# Fitting a nanobody to a bacterial Ig-like domain

How do you grip a protein surface where greasy side chains, exposed backbone and charges of both signs sit close together? Hydrophobic groups favor burial, while polar groups need a new partner for the water they give up. That is the problem posed by this site on a bacterial Ig-like domain-containing protein from Lactobacillaceae.

Target sequence: MASQASIDTKDSTLVAGPSTTWKVADNFVSATDEAGSALKLSDITVSGTVDPTKAGRYEVTYSYTDAAGNAVTKTATITVVASQASIDTKDST

Starting nanobody: QVQLQESGGGLVQPGGSLRLSCAASGSPVSDYYVGWYRQPPGKQREWVATIYRDGGTKYADSVKGRFAISRDNAKNTVYLQMNDLKPEDTAVYYCNADDYYYDSWGQGTQVTVSS

A model of the two together, with the target as the first chain:
Amino acid sequence: MASQASIDTKDSTLVAGPSTTWKVADNFVSATDEAGSALKLSDITVSGTVDPTKAGRYEVTYSYTDAAGNAVTKTATITVVASQASIDTKDST
Amino acid sequence: QVQLQESGGGLVQPGGSLRLSCAASGSPVSDYYVGWYRQPPGKQREWVATIYRDGGTKYADSVKGRFAISRDNAKNTVYLQMNDLKPEDTAVYYCNADDYYYDSWGQGTQVTVSS
């Protein structure tokens, strides 16, 4: 019995800002082909984009089609939240 | 772009251990999905182990429990600790780094397991 391919992703939250960045790799966790071997991110088709300067909910879809023509698709949600001016602080160390 | 250089291969007896190193330069290795692959004599290259950007790891069934992949960001280096080596582990081992846009490979290092 052959294994199905799989893709794992993660959702994330960003704070909107001119220095905030987003990359395709940020929401990808792992993927395996139908034989259980790891897939590289460059083997994955990615659709959707994130504007890290504009608050909103974004979706990015990662997909892979195996040798038999079966598609595996996984969607990650990226939430960009508005920055609170000078009164928004994170725990200091 | 990242440049990779493997080292640590050699001749070892069955049951022995080796640690391979994949030294990265030009970019932080932590920006990449890094994997080890091997090409046994007369066979196609096969996947061995992967370390993901979040530190998660995955292994081929043939090496689970014997091999361990790890990353040292301060040294910009990924390692493959190989324990309980068997003759079928004989291969040229390659390091690969992938960030979606670039797929970089090292030159390979030979591991030979023979008595």
């Amino acid at each position: 019995m052959a294994s199905q391919a799989s893709i794992d992703t993660k959702d994330s939250t960003l704070v909107a800002g001119p220095s905030t960045t987003w990359k395709v790799a940020d929401n990808f966790v792992s993927a395996t082909d139908e034989a259980g071997s790891a897939l590289k991110l460059s083997d994955i088709t990615v659709s959707g984009t994130v504007d890290p300067t504009k608050a909103g909910r974004y979706e990015v879809t990662y997909s892979y089609t195996d040798a038999a023509g079966n598609a595996v698709t996984k969607t990650a949600t990226i939430t960009v939240v508005a920055s609170q001016a000078s009164i928004d602080t994170k725990d200091s160390t | 772009q990242v440049q990779l250089q493997e080292s640590g291969g050699g001749l070892v007896q069955p049951g022995g251990s080796l640690r391979l190193s994949c030294a990265a330069s030009g970019s932080p290795v932590s920006d990449y999905y890094v994997g080890w692959y091997r090409q046994p004599p007369g066979k196609q290259r096969e996947w061995v182990a992967t370390i993901y950007r979040d530190g998660g790891t995955k292994y081929a069934d043939s090496v689970k429990g014997r091999f361990a992949i790890s990353r040292d960001n301060a040294k910009n280096t990924v390692y493959l600790q190989m324990n309980d080596l068997k003759p079928e582990d004989t291969a040229v081992y390659y390091c690969n780094a992938d960030d979606y846009y670039y797929d970089s490979w090292g030159q390979g290092t030979q591991v030979t397991v023979s008595s």

All structures and changes in binding here are computed, not measured. Residues are numbered sequentially along each chain, without an antibody numbering scheme. Each variant edits the baseline, meaning the best design so far, and is compared with it.

1. Q: Does R53K+N96H tend to improve or spoil binding? A: It is predicted to spoil it badly. In the baseline, Arg53 in CDR2 touches the target's Ala25 and forms a salt bridge with its Asp26, while Asn96 in CDR3 grazes its Lys40. The variant has no reliable pose, so contacts cannot tell us which edit is responsible.

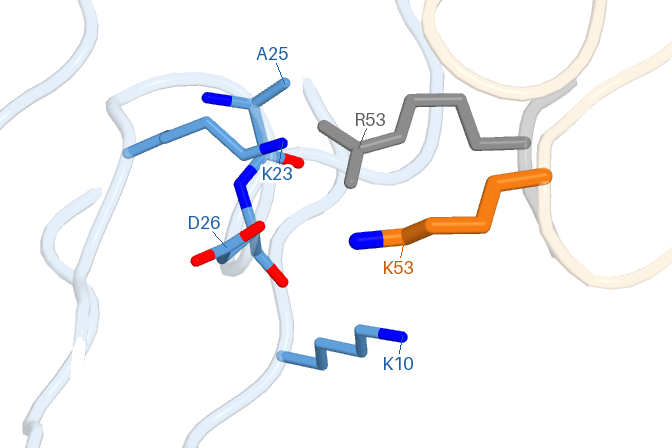
R53K near target Lys10, Lys23, Ala25 and Asp26, with the variant laid onto the earlier pose (old side chain gray, new orange, target blue). Throughout, dashed lines are the polar contacts of just the one model drawn; some don't hold up in repeat predictions, and the text doesn't count them.

2. Q: I need a binder at least as good as the baseline. Does N96D clear that bar? A: Yes, the prediction surpasses it. Where Asn96 only brushed the target's Lys40, Asp96 forms a salt bridge. Adding charge with almost no change in shape probably explains the gain, although the binder's Asp103 stops packing against that lysine. N96D joins the baseline.

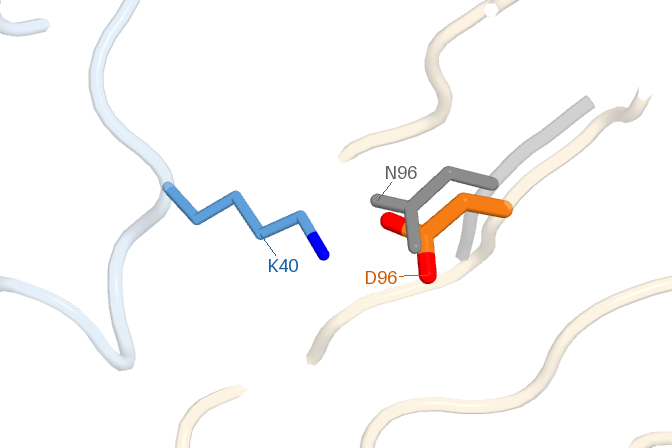
N96D beside target Lys40.

3. Q: I only have budget for improvements. Does Y33F+D103S qualify? A: It qualifies; predicted binding goes up. In CDR1, Phe33 gives up tyrosine's hydrogen bonds to the backbone of target Ala25 and Phe28, and nestles against both residues and Leu41. In CDR3, Ser103 loses aspartate's salt bridge to target Lys40. A nonpolar ring may suit this greasy patch, and Asp96 may make a second acid unnecessary, but neither edit is tested alone. Both are kept.

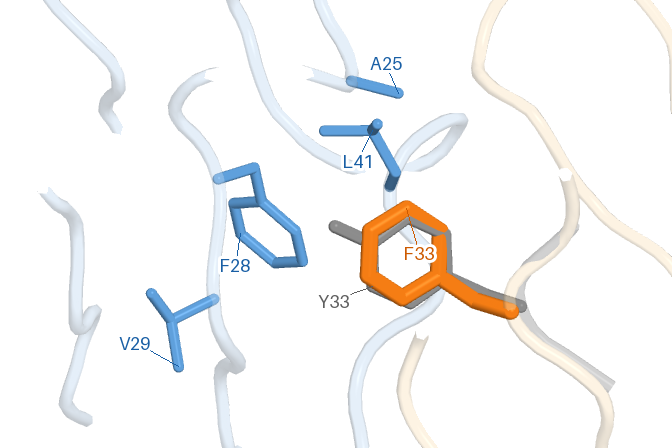
Y33F among target Ala25, Phe28, Val29 and Leu41.

4. Q: Is D98W likely to help or hurt? A: It hurts the prediction severely. Asp98 in CDR3 hydrogen-bonds to the backbone of target Leu41 and Ser42, and to the serine's side chain. Tryptophan yields no dependable pose, plausibly because a bulky ring cannot replace a small carboxylate accepting those bonds.

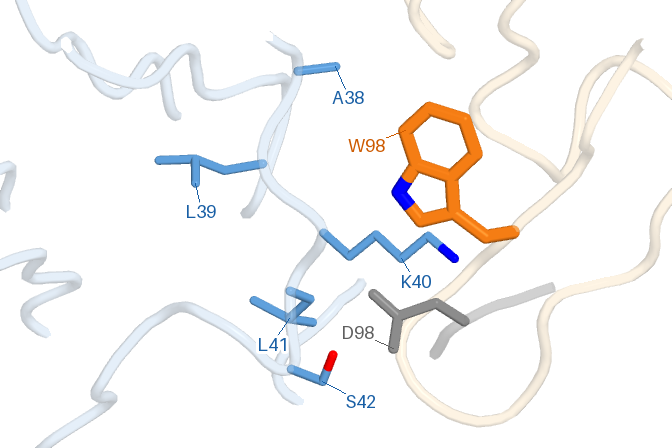
D98W near target Ala38, Leu39, Lys40, Leu41 and Ser42.

5. Q: Does Y100W at least match the baseline? A: No, it is predicted to fall short. Tyr100 in CDR3 rests on the target's Val24, Leu41 and Val46. Tryptophan keeps those contacts and adds a hydrogen bond to the backbone of target Ile44, while the binder's Tyr101 reaches target Lys23. The contacts do not explain the decline.

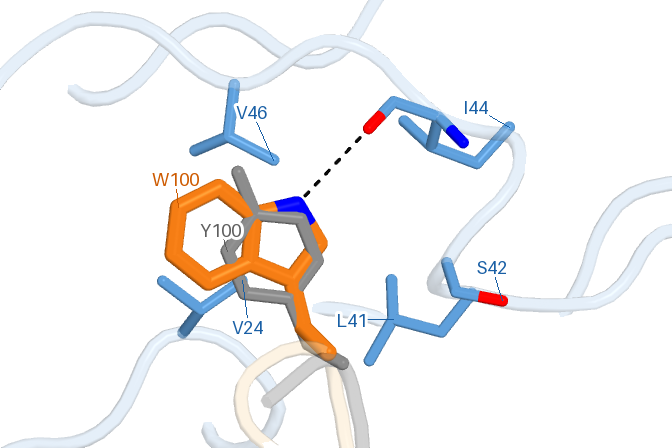
Y100W among target Val24, Leu41, Ser42, Ile44 and Val46.

6. Q: Does F33L+R53H earn a place as an improvement? A: It doesn't; predicted binding is flat. Leu33 only skims target Phe28, Leu39 and Leu41. His53 still touches target Ala25, but loses arginine's hydrogen bond to that backbone and its salt bridge to Asp26. The binder's Tyr52 gains contact with target Phe28, perhaps compensating. The baseline stays.

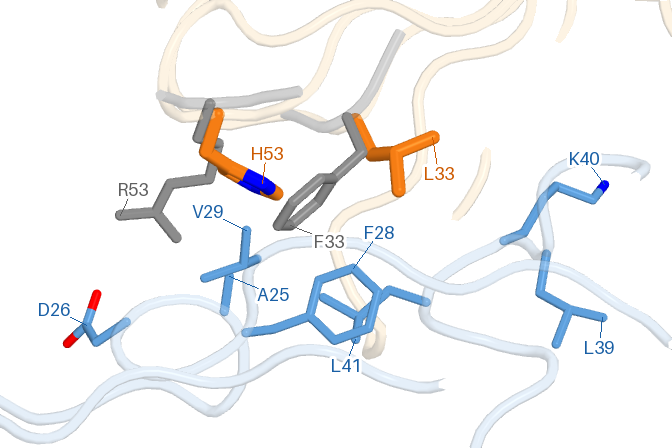
F33L+R53H near target Ala25, Asp26, Phe28, Leu39 and Leu41.

7. Q: Which way does Y52W+R53H move binding? A: Sharply down, in the prediction. Tyr52 in CDR2 lies against target Ser30. Trp52 instead meets Lys10, Asp26 and Val29 and bonds to the backbone of Ala25 and Phe28, while His53 hydrogen-bonds to target Asp26. The pose shifts, pulling the binder's Phe33 off target Leu41. Since His53 was tolerated alongside Leu33, the larger ring is the likelier culprit, though it is not isolated.

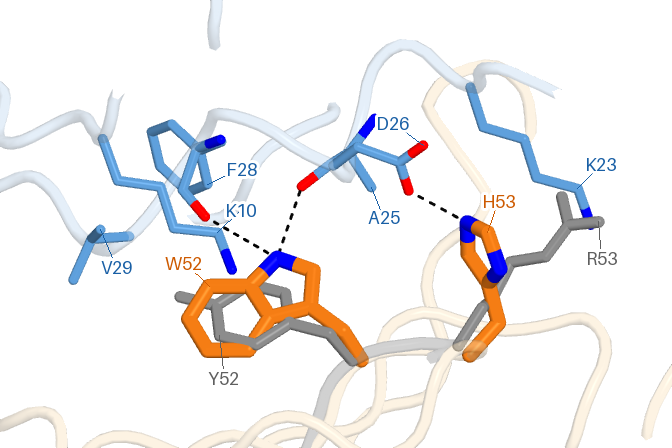
Y52W+R53H near target Lys10, Ala25, Asp26, Phe28 and Val29, with the old binder laid onto the new pose.

8. Q: Can D98E hold the baseline's level? A: No, its predicted binding falls far below. Glutamate touches target Lys40 and keeps the bond to Leu41's backbone, but loses aspartate's bonds to Ser42. The charge is unchanged, so the extra methylene probably misplaces the carboxylate.

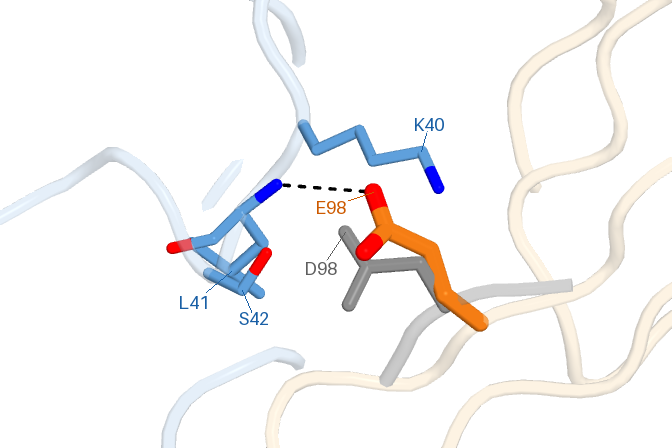
D98E beside target Lys40, Leu41 and Ser42.

9. Q: If I pay only for gains, is K58I worth making? A: It isn't; computed binding is about the same. Lys58 in CDR2 leans on target Thr32, whereas isoleucine lightly brushes Thr32, Gly36 and Ala38. Neither the charge nor that contact seems to matter much, and the baseline is unchanged.

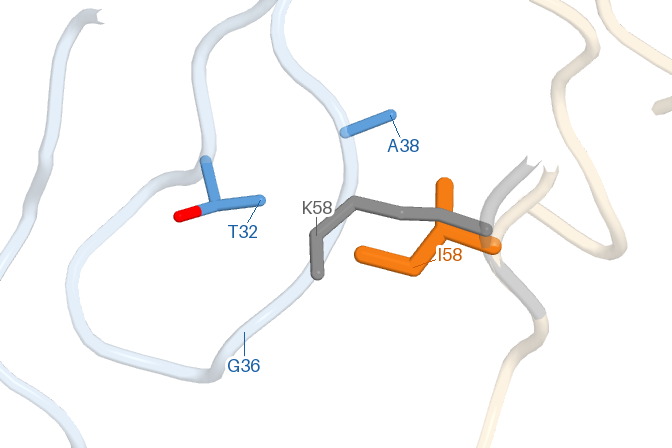
K58I near target Thr32, Gly36 and Ala38.

10. Q: Does Y52D+Y100L strengthen or weaken binding? A: It is predicted to weaken it greatly. Asp52 leaves target Ser30 and finds no stable partner. Leu100 keeps target Leu41 but trades Val24 and Val46 for Ala25, Phe28 and Ile44. The binder's Asp54 gains a salt bridge to target Lys10, while its Asp98 loses the bond to Leu41's backbone. Removing either ring could be the cause.

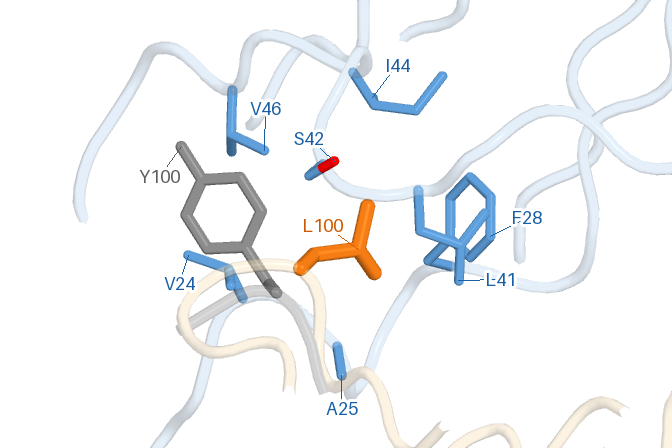
Y100L among target Val24, Ala25, Phe28, Leu41, Ile44 and Val46.

11. Q: Is D54F at least as good as the baseline? A: No, the prediction is worse. Asp54 in CDR2 hardly reaches target Val29, while phenylalanine presses against Lys10, Phe28 and Val29. The binder's Tyr52 gains a bond to target Ala31's backbone, but its Asp98 stops packing on target Ser42. The added contact may come at the expense of CDR3's fit.

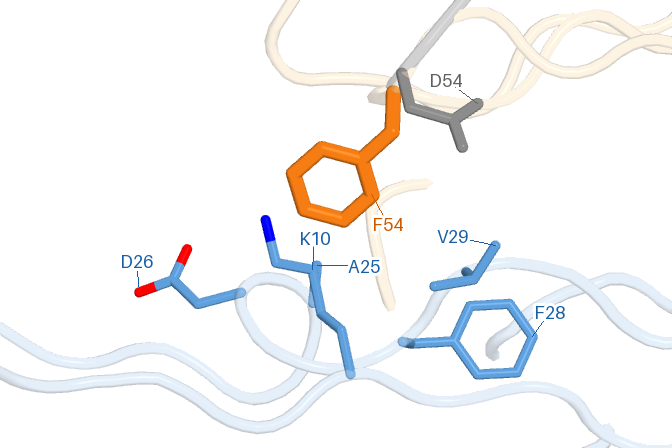
D54F beside target Lys10, Phe28 and Val29.

12. Q: Does D99Y+Y100W make the cut as an improvement? A: It doesn't; predicted binding drops steeply. In CDR3, Tyr99 settles on target Ala25, which aspartate only grazed. Trp100 keeps tyrosine's partners and spreads to target Ala25, Phe28, Ile44 and Tyr62. However, the binder's Arg53 and Asp98 lose their bonds to the backbone of target Ala25 and Ser42, respectively. The combined bulk may push these polar groups out of position.

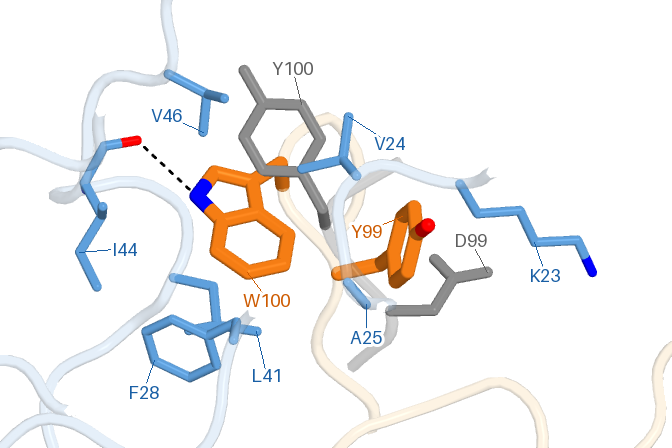
D99Y+Y100W near target Val24, Ala25, Phe28, Leu41, Ile44 and Val46.

13. Q: Should I expect R53L+S103Q to improve or spoil binding? A: Expect it to spoil binding considerably. Leu53 touches target Ala25 but can make neither arginine's backbone bond nor its salt bridge to Asp26. Gln103, like serine, stays at the fringe of target Lys40. A nonpolar residue beside the target's acid is a plausible cause, though the edits are not separated.

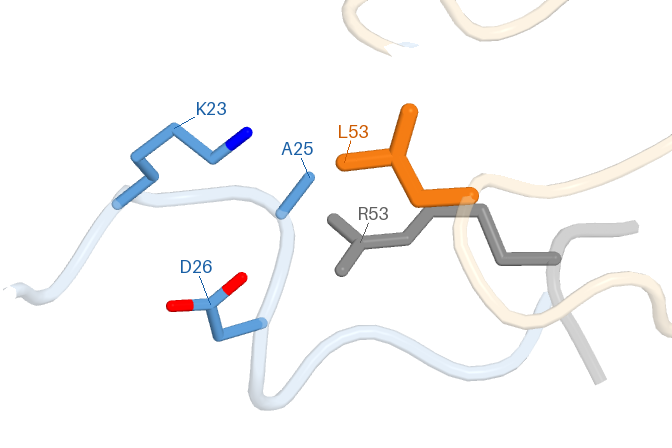
R53L near target Lys23, Ala25 and Asp26.

14. Q: Does R53K alone keep up with the baseline? A: No, it trails far behind in the prediction. Lysine retains the contact with target Ala25 and the salt bridge to Asp26, but loses the bond to Ala25's backbone. Positive charge alone appears insufficient. Yet F33L+R53H lost that bond too and held level, so the missing bond is an incomplete explanation.

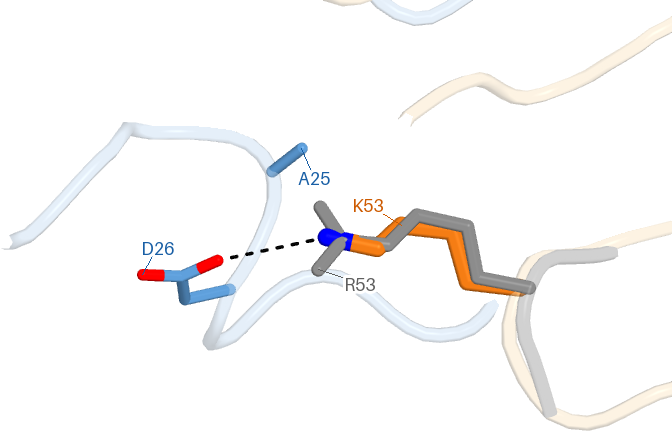
R53K beside target Ala25 and Asp26.

15. Q: With my budget reserved for gains, does K58N+Y101D qualify? A: It does; predicted binding rises. Asn58 only skims target Thr32 and Gly36, and Asp101 in CDR3 gives up tyrosine's contact with target Val24 without finding a lasting replacement. These lighter contacts do not explain the gain, and neither edit can claim it alone. Both enter the baseline.

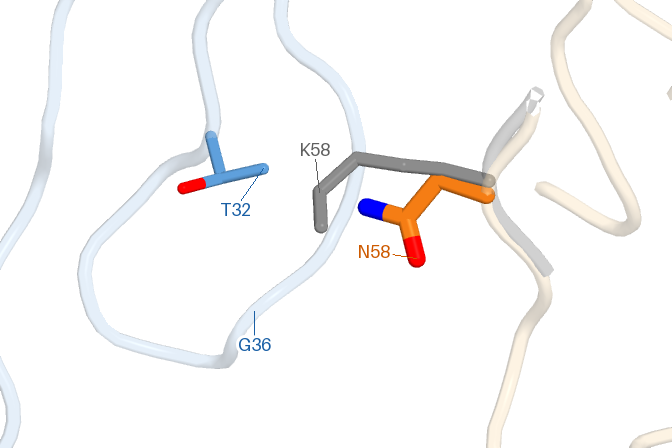
K58N near target Thr32 and Gly36.

16. Q: Does F33Y+Y100R tend to help or harm binding? A: It is predicted to do serious harm. The baseline's Phe33 and Tyr100 both lie against target Leu41 and its nonpolar neighbors, and the variant has no trustworthy pose. Tyr33 was compatible with the starting pose, which casts suspicion on placing a charged arginine among those greasy residues.

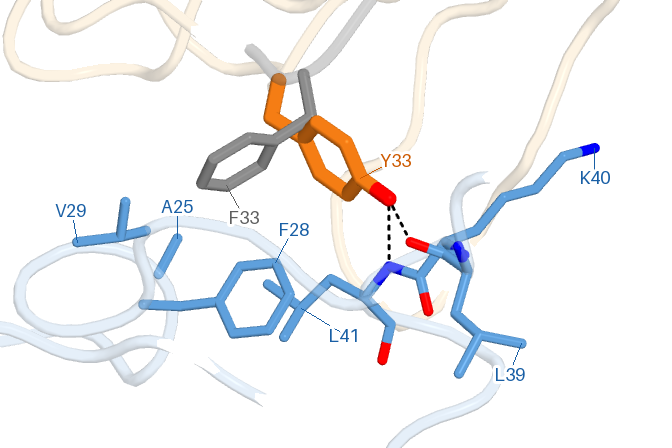
F33Y near target Ala25, Phe28, Val29 and Leu41.

17. Q: Does Y52P meet the baseline's standard? A: No, it is modelled as weaker. Proline loses tyrosine's contact with target Ser30 and just grazes Lys10. The pose shifts: the binder's framework forms new contacts around target Ala38, while its Phe33 leaves target Leu41 and its Tyr37 leaves Lys40. Tyr52 may help hold the nanobody's orientation.

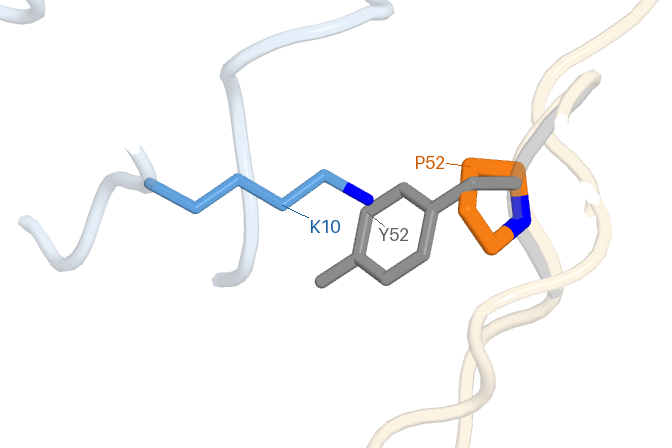
Y52P near target Lys10, with the old binder laid onto the new pose.

18. Q: Would F33I+Y100R count as an improvement? A: It wouldn't; predicted binding falls heavily. Ile33 keeps target Phe28 and Leu41 but loses Ala25. Arg100 reaches the same target residues as tyrosine, Val24, Leu41 and Val46, and bonds to Ile44's backbone. Burying a charge there is probably costly, although the edit at 33 may contribute.

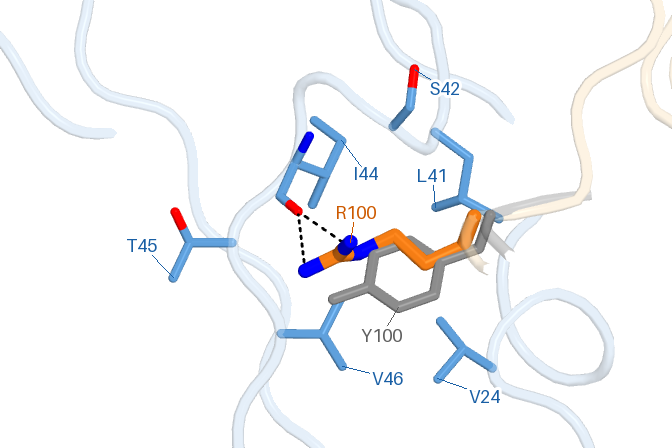
Y100R among target Val24, Leu41, Ile44 and Val46.

The best design overall is variant 15, carrying Y33F+K58N+N96D+Y101D+D103S. Its predicted binding is far better than the starting nanobody's, with moderate confidence in the modelled interface.

Final sequence: QVQLQESGGGLVQPGGSLRLSCAASGSPVSDYFVGWYRQPPGKQREWVATIYRDGGTNYADSVKGRFAISRDNAKNTVYLQMNDLKPEDTAVYYCDADDYDYSSWGQGTQVTVSS

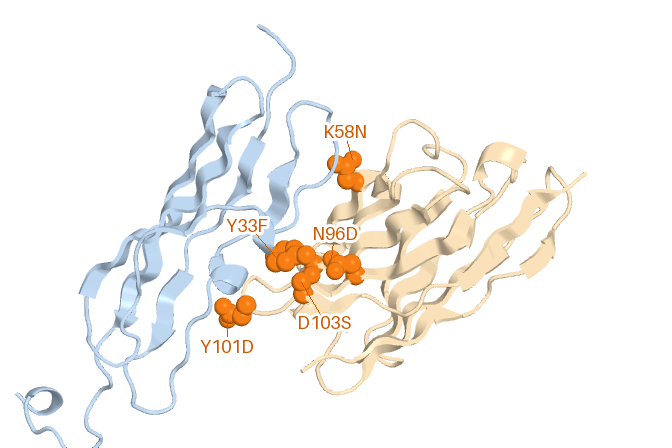
The final complex, with the target pale blue, the binder pale orange and side chains that differ from the start as orange spheres.

So what does this target want? The predictions favor moderately sized aromatic rings around its Leu41: the binder's Phe33 toward Ala25 and Phe28, and Tyr100 toward Val24 and Val46. They favor short acids in CDR3, with Asp96 pairing with target Lys40 and Asp98 bonding to the backbone of target Leu41 and Ser42. In CDR2, they favor Tyr52 against target Ser30 and Arg53 at target Ala25 and Asp26. The framework adds support, with Trp47 on target Ser37 and Ala38, and Tyr37 and Trp105 on target Lys40.

Binder positions 58, 101 and 103 appear to need little contact and accept small polar residues. The predictions argue against lengthening Asp98, swapping Arg53 for lysine, replacing Tyr52, adding a ring at 54, or putting tryptophan or, probably, a positive charge at 100. On this surface, they favor a precise fit over simply touching more of the target.